Q: The target is the head-to-tail stopper: MIDEAVLPHLVDVLTAGTRTDRYGNEVEDWASPSRQSARAWMQQQTSAEETDQRNAQIGEWTLICNPVDVDGNPLAVTGASRVEWNSSTFEVAGPAGPAWSPEELHHYEVRLRVVEG

The starting antibody Fv, with its heavy (HC) and light (LC) chains each numbered sequentially, is: VH: DVQLQESGPSLVKPSQTLSLTCSVTGDSSKIYYLSWIRKFPGNRLEYMGYVNRKGKAKYNPSLKSRISITRDTSKNQYYLDLNSVTTEDTATYYCANGQMDYWGQGTLVTVSA VL: DIVLTQSPATLSVTPGNSVSLSCRASQSIYYFLHWYQQKSHESPRLLIKYASELESGIPSRFRGRGRGTRFRLSINSVETEDFGMYFCQQLFKFPFTFGGGTKLEIK

Predicted structure:
Amino acid sequence: MIDEAVLPHLVDVLTAGTRTDRYGNEVEDWASPSRQSARAWMQQQTSAEETDQRNAQIGEWTLICNPVDVDGNPLAVTGASRVEWNSSTFEVAGPAGPAWSPEELHHYEVRLRVVEG
Amino acid sequence: DVQLQESGPSLVKPSQTLSLTCSVTGDSSKIYYLSWIRKFPGNRLEYMGYVNRKGKAKYNPSLKSRISITRDTSKNQYYLDLNSVTTEDTATYYCANGQMDYWGQGTLVTVSA
Amino acid sequence: DIVLTQSPATLSVTPGNSVSLSCRASQSIYYFLHWYQQKSHESPRLLIKYASELESGIPSRFRGRGRGTRFRLSINSVETEDFGMYFCQQLFKFPFTFGGGTKLEIK
Repeated sequence: MIDEAVLPHLVDVLTAGTRTDRYGNEVEDWASPSRQSARAWMQQQTSAEETDQRNAQIGEWTLICNPVDVDGNPLAVTGASRVEWNSSTFEVAGPAGPAWSPEELHHYEVRLRVVEG
Repeated sequence: DVQLQESGPSLVKPSQTLSLTCSVTGDSSKIYYLSWIRKFPGNRLEYMGYVNRKGKAKYNPSLKSRISITRDTSKNQYYLDLNSVTTEDTATYYCANGQMDYWGQGTLVTVSA
Repeated sequence: DIVLTQSPATLSVTPGNSVSLSCRASQSIYYFLHWYQQKSHESPRLLIKYASELESGIPSRFRGRGRGTRFRLSINSVETEDFGMYFCQQLFKFPFTFGGGTKLEIK
């Protein structure tokens, strides 16, 4: 795991619950999402053309964090997860990849996109 | 903005305890982890350890029971104590925040009889 | 402890030319590597975070790249203020060890 001393940001990871619809299907339920706070590094990904743009709330981001929240519980990051940080909301924009040491799962590396509006 | 500054004696005798203070001024809310790093003659850097706001510390195993890093919650000050020093502890000592983007100016401590 | 080996130990360059500095880790550290500049009588200055992220306020002529065990810091069109010592540091496994440094000097 990354030592939290070198992770500058505190983020919230939100995960939808599930419910059964009238047809018996399991669907997402955002009425009461679960929320976990985690120490992280929010890295903005920019193209060469976007290097000087002042719009930090638009574009691709990478969330770098441990597989645990601030309370030591396993951190749930799925394709349906959302991240809140710095008064912005982000959605997962691709497969979350665990990053590995030879001995254990070391950290998560999650691509994000800013949610407009 | 935040500023860090080391202070303490510049000369310490062998077998004594080296005691340094890191004073934080400005926006101290930017300092959650405080690290100590030293630079030996010959440009070798050593990460010594850290302490967080709650007083939890972690130390380089090379320093083991000789090192203590603490904080005074009322003064925005952080302390390094290194026990039983030898001439090999002669170095410039720095404090830095956890992200390592803020560093103190450094203070040279010479260990000499 | 994870050992970082920097090469070359000294690199002489004429201002305006480009250079590349090397840092090699004794085991994979993924991208958990910072680069620092230190001029005489100054504190270290953070240049690059996590192998490739440029620190705020650092000129874009500095670029970091690498993953795993091999990392490079590039300086395009070296300027006179760029001369000094350069260090890498790994943040993958405590203690967060440093490389032995590369001295960048005027040719």

A: All structures and binding effects here are computed predictions that only experiments could confirm.

Q: What happens with HC Y50H/K58R plus LC F32V/Y50F?

A: The variant is predicted to be deleterious, so the starting design remains the current lead. Originally, HC Tyr50 and Lys58 hold target Asp3 through a hydrogen bond and a salt bridge. LC Phe32 rests against target Ile2 and His107, while LC Tyr50 hydrogen-bonds to the backbone of target Val6. The variant has no reliable pose, and no single edit can be blamed.

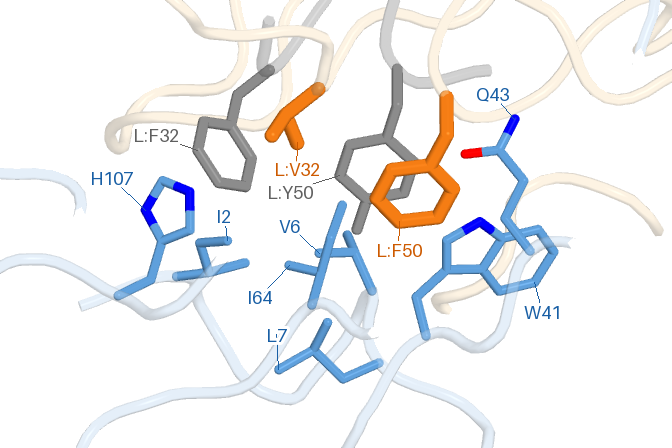
LC Y50F/F32V near target Ile2, Val6, Trp41 and His107, with old side chains gray, new ones orange and target residues blue. These views use one predicted model apiece and draw its polar contacts as dashes; only those that persist from model to model count as bonds in the text.

Q: And HC Y50M alone?

A: The modelled interface deteriorates. This CDR-H2 tyrosine lies against target Asp3 and Ala5 and hydrogen-bonds to the aspartate. Methionine has neither the ring nor the hydroxyl, a plausible cause, although its own contacts are uncertain.

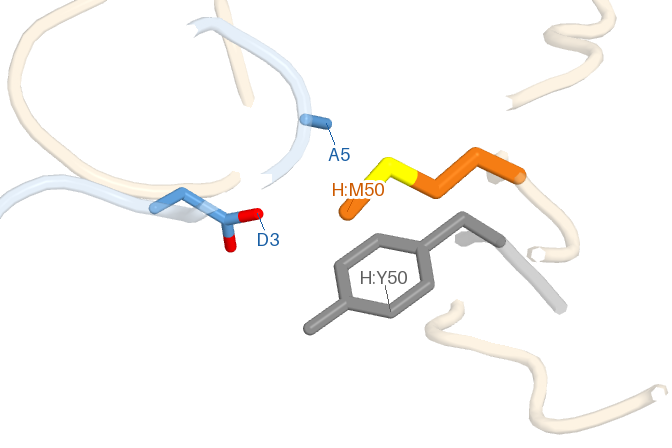
HC Y50M beside target Asp3 and Ala5.

Q: How about HC G98A with LC Y30F/Y50F/F92L?

A: Together they are predicted to be neutral, and are not kept. LC Phe30 meets target His107, giving up the tyrosine's contact with Ala99 and Trp100 and its backbone hydrogen bonds to Trp100 and Ser101. LC Phe50 loses the bond to target Val6 but keeps Trp41 and adds Pro8. LC Leu92 only grazes target His106, and HC Ala98, like the glycine, just brushes target Ala5. The new contacts may offset the losses.

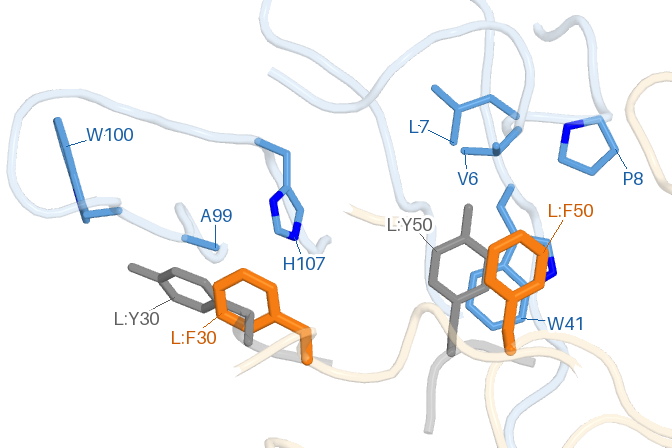
LC Y30F/Y50F among target Val6, Pro8, Trp41, Trp100 and His107.

Q: What does HC Y50F with LC F32W do?

A: It is predicted to be severely damaging. HC Phe50 lacks the hydroxyl that bonded to target Asp3, and LC Trp32 may be too bulky for the space by target Ile2 and His107. Both are inferences, since the variant cannot be placed reliably.

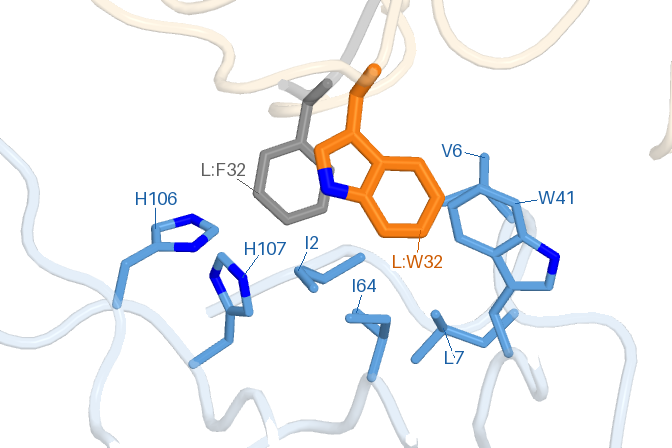
LC F32W near target Ile2, Ile64 and His107.

Q: What about LC F96I?

A: This edit is predicted to be deleterious. The CDR-L3 phenylalanine sits against target Asp3 and Val6. A shorter, branched isoleucine may not cover that surface, though no dependable structure shows it.

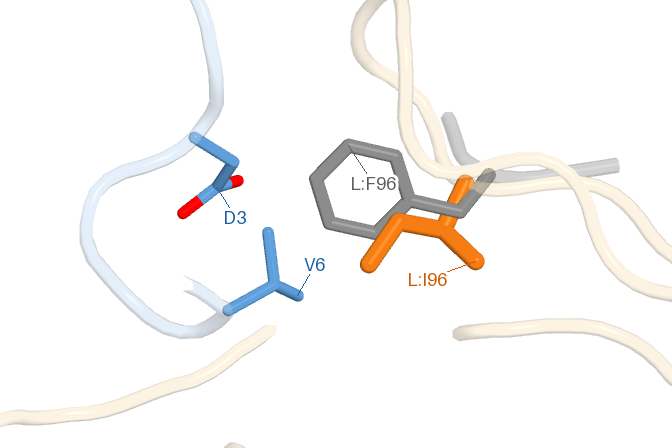
LC F96I beside target Asp3 and Val6.

Q: And HC Y33W with LC K49R?

A: The modelled interface deteriorates. HC Tyr33 in CDR-H1 touches target Glu4 and Ala5, whereas framework LC Lys49 has no consistent partner in the current lead. Both side chains grow, but with the pose unresolved, the cause stays open.

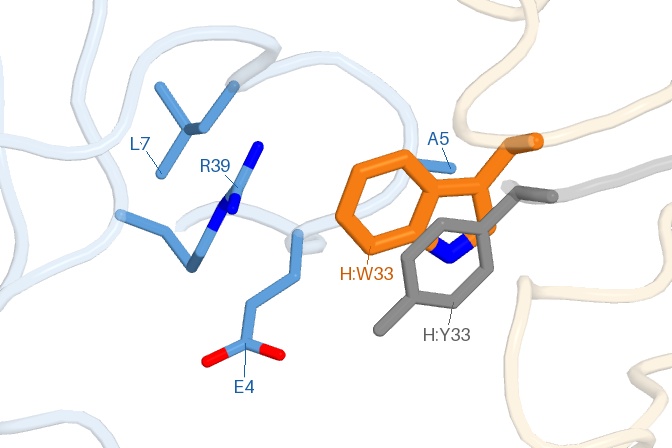
HC Y33W near target Glu4, Ala5, Leu7 and Arg39.

Q: How does HC Y50I fare?

A: It is predicted to be damaging. Its placement is uncertain, but isoleucine, like methionine, cannot reproduce the tyrosine's hydrogen bond to target Asp3 or its flat face against Asp3 and Ala5. Hydrophobicity alone seems insufficient here.

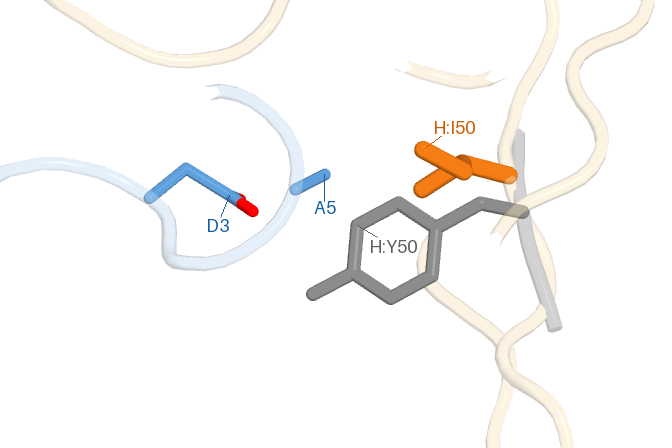
HC Y50I beside target Asp3 and Ala5.

Q: What comes of LC E53V?

A: It is predicted to be tolerated, with no clear gain, so the current lead stands. The CDR-L2 glutamate touches and hydrogen-bonds to target Trp41, which valine hardly reaches. That polar contact apparently contributes little overall.

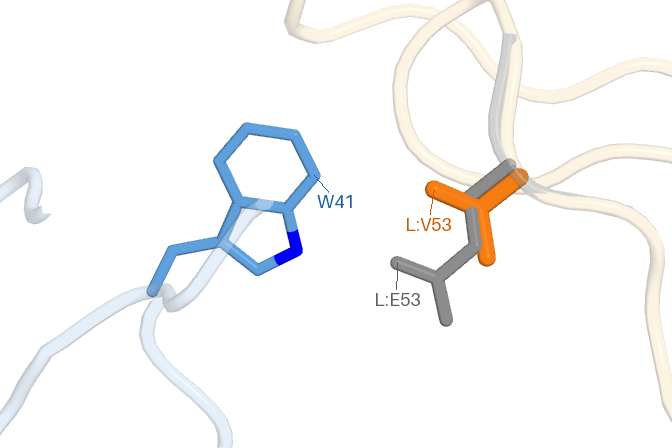
LC E53V beside target Trp41, with the old binder laid onto the new pose.

Q: What about HC Y33D/G98A with LC Y30L/F32Y?

A: The modelled interface deteriorates sharply. No trustworthy pose emerges, but HC Asp33 could be repelled by target Glu4, LC Leu30 cannot keep the tyrosine's bonds to the backbone of target Trp100 and Ser101, and LC Tyr32 brings a hydroxyl toward nonpolar target Ile2. These effects cannot be separated from each other or from HC G98A.

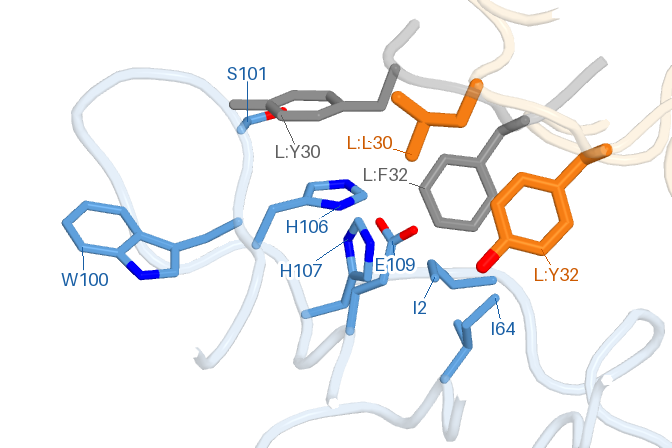
LC F32Y/Y30L near target Ile2, Trp100, Ser101 and His107.

Q: And HC Y33K with LC Y31D?

A: The pair is predicted to be strongly deleterious. LC Tyr31 in CDR-L1 contacts target Ile64 and Glu109 and hydrogen-bonds to His107 and Glu109; aspartate would put a like charge near that glutamate. HC Lys33 meanwhile replaces the ring against target Glu4 and Ala5. Either could matter, as the new arrangement is unclear.

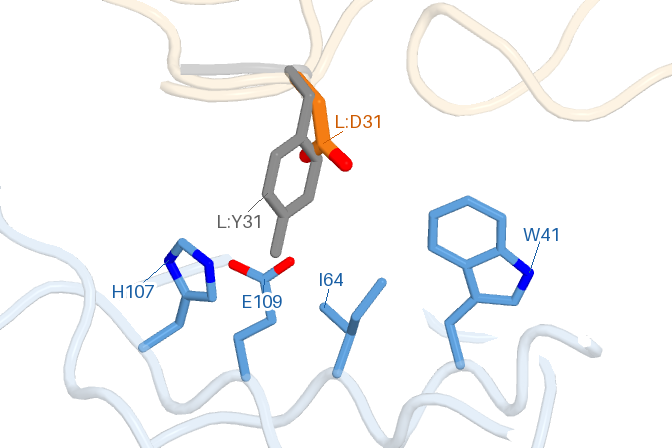
LC Y31D near target Ile64, His107 and Glu109, with the variant laid onto the earlier design's pose.

Q: What happens with LC F32L/E53F?

A: The modelled interface improves greatly, and this variant becomes the current lead. The pose shifts. LC Leu32 retains target Ile2 and His107 and adds Ile64, which LC Tyr50 now reaches too. LC Phe53 gives up the hydrogen bond to target Trp41 but spreads across Trp41, Gln43, Gln45 and Thr62. Since valine there was neutral, the broad ring probably offers more than mere removal of the charge, but neither edit is tested alone.

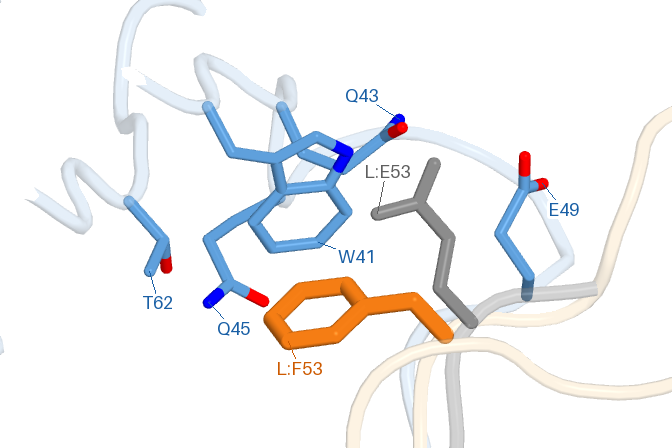
LC E53F among target Trp41, Gln43, Gln45 and Thr62.

Q: From there, what does LC L32Q do?

A: It is predicted to be highly damaging, so leucine stays. The pose moves, and glutamine forms hydrogen bonds to target His107 and Glu109 in place of leucine's close fit with Ile2, Ile64 and His107. The bonds probably fail to repay the lost hydrophobic contact and the cost of stripping water from an amide.

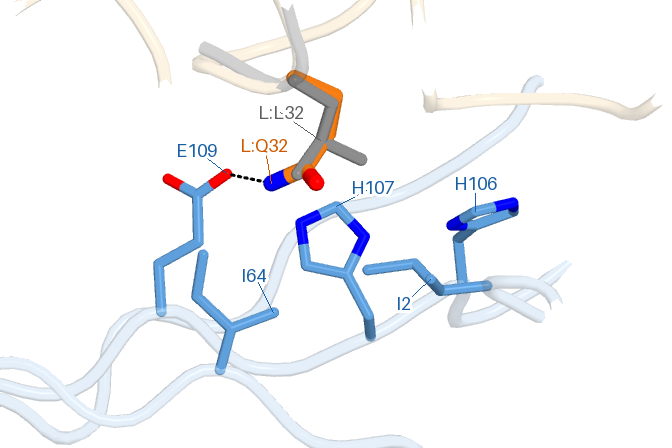
LC L32Q among target Ile2, Ile64, His107 and Glu109.

Q: How about LC Y31V?

A: It is predicted to be beneficial and is carried forward. In the current lead, LC Tyr31 touches target Ile64 and Glu109 but no longer makes its original hydrogen bonds. Valine touches only Glu109. A smaller residue may suit the shifted pose, but the contacts do not explain the gain.

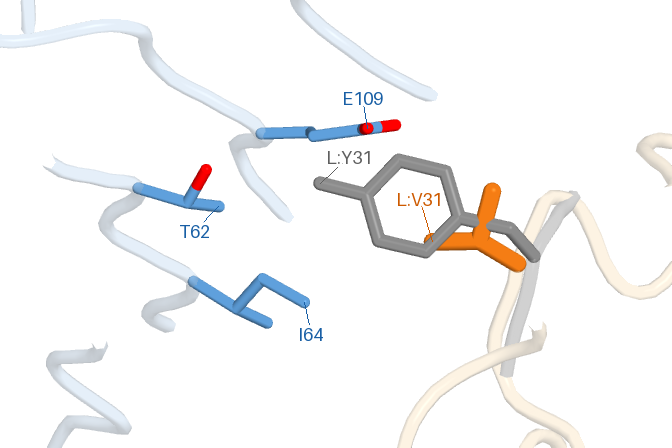
LC Y31V near target Thr62, Ile64 and Glu109.

Q: And HC S29I/Y33V with LC L91T/F92Y?

A: The combination is predicted to be advantageous and becomes the current lead. HC position 29 has no consistent target contact before or after, and HC Val33 keeps target Ala5 but loses Glu4. In CDR-L3, LC Thr91 still meets target Val6, while LC Tyr92 stays against target His106, keeps its backbone hydrogen bond there and loses Ser101. Target Val6 also loses a contact with HC Gln99 and its bond to LC Tyr50. These changes offer no clear reason for the gain.

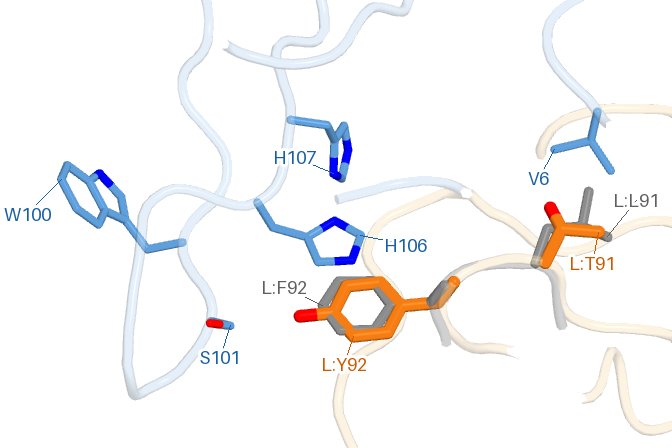
LC F92Y/L91T near target Val6, Ser101 and His106.

Q: What does LC T91L/Y92F, restoring those two residues, do?

A: The modelled interface deteriorates, so LC Thr91 and Tyr92 remain. The restored residues make the same contacts with target Val6 and His106, and LC Tyr50 even regains its bond to the Val6 backbone. The threonine and tyrosine therefore appear useful as a pair, though the contacts show neither why nor which matters more.

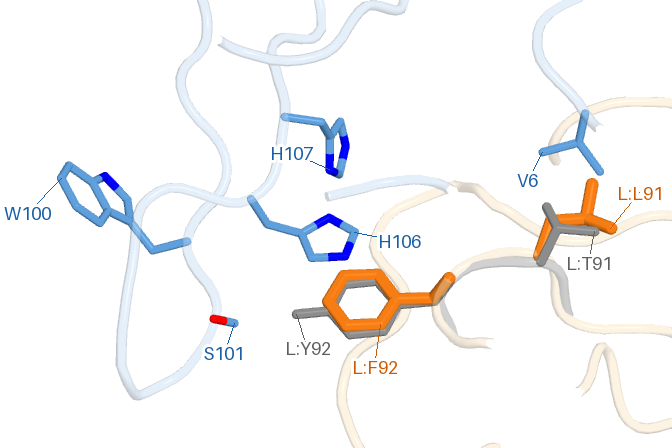
LC Y92F/T91L near target Val6, Ser101 and His106.

Q: What about LC F53M/F96S?

A: This variant is predicted to be strongly deleterious and is dropped. LC Met53 keeps target Gln43 and Thr62 but loses Trp41 and Gln45. LC Ser96 gives up target Asp3 and Val6, and LC Leu32 parts from target Ile64. LC Tyr50 recovers its bond to target Val6, apparently too little to replace the surface the two rings covered.

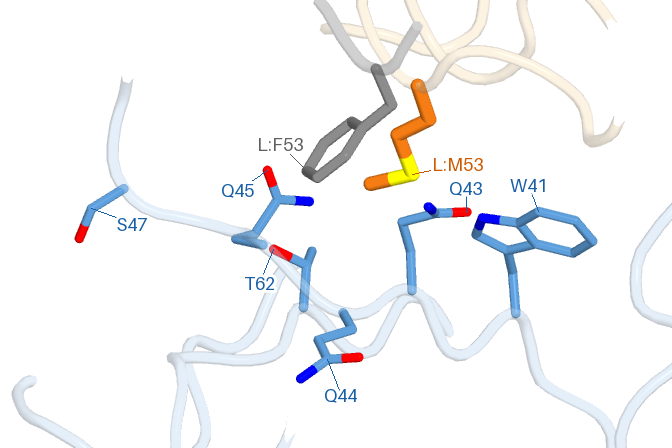
LC F53M among target Trp41, Gln43, Gln45 and Thr62.

Q: How does HC Y32M with LC Y30V/F53S/Y92N fare?

A: The modelled interface deteriorates greatly. LC Val30 retains only target His107, losing Ala99, Trp100 and the backbone bond. LC Ser53 reaches only target Gln43, and LC Asn92 merely skims target Met1 and His106, without the hydrogen bond. HC Met32 loses a faint touch on target Pro8. Elsewhere, LC Leu32 leaves target Ile64, and HC Arg53 comes near the like-charged target Arg39. Widespread loss of aromatic contact is a likely cause, with no edit isolated.

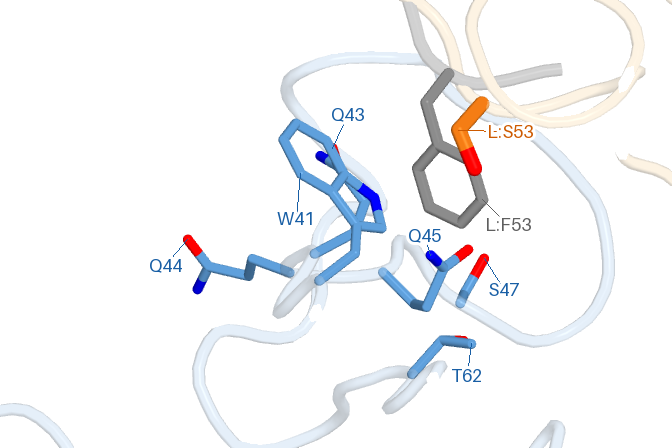
LC F53S among target Trp41, Gln43, Gln45 and Thr62.

Q: Which design is best overall?

A: The current lead, carrying HC S29I/Y33V and LC Y31V/F32L/E53F/L91T/F92Y. Its interface is confidently modelled and predicted to be far better than the starting one.

Its sequence is: VH: DVQLQESGPSLVKPSQTLSLTCSVTGDSIKIYVLSWIRKFPGNRLEYMGYVNRKGKAKYNPSLKSRISITRDTSKNQYYLDLNSVTTEDTATYYCANGQMDYWGQGTLVTVSA VL: DIVLTQSPATLSVTPGNSVSLSCRASQSIYVLLHWYQQKSHESPRLLIKYASFLESGIPSRFRGRGRGTRFRLSINSVETEDFGMYFCQQTYKFPFTFGGGTKLEIK

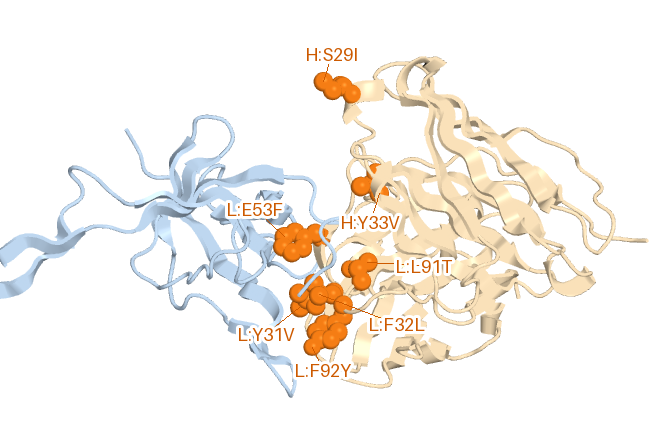
The whole final complex, with the target pale blue, the binder pale orange and side chains that differ from the start as orange spheres.

Q: What does this target want from a binder?

A: The predictions favor broad, well-fitted nonpolar contact from the light chain: phenylalanine at LC 53 across target Trp41, Gln43, Gln45 and Thr62, leucine at LC 32 against target Ile2, Ile64 and His107, and phenylalanine at LC 96 over target Asp3 and Val6. They also favor compact valine at LC 31 and the pairing of LC Thr91 with Tyr92. LC Tyr30 covers target Ala99, Trp100 and His107, and LC Tyr50 covers target Trp41 and Ile64, though one neutral variant has phenylalanine at both.

The target's acidic residues are met by polar partners: HC Tyr50 and Lys58 at Asp3, and LC Arg67 at Glu109. Every variant replacing HC Tyr50 is predicted to be worse.

The predictions argue against glutamine at LC 32 and against removing the ring at LC 96. Less certainly, because the edits come in groups, they disfavor shrinking LC Phe53, larger rings at LC 32, and aspartates near target Glu4 or Glu109. In these models, an added hydrogen bond does not make up for lost hydrophobic fit.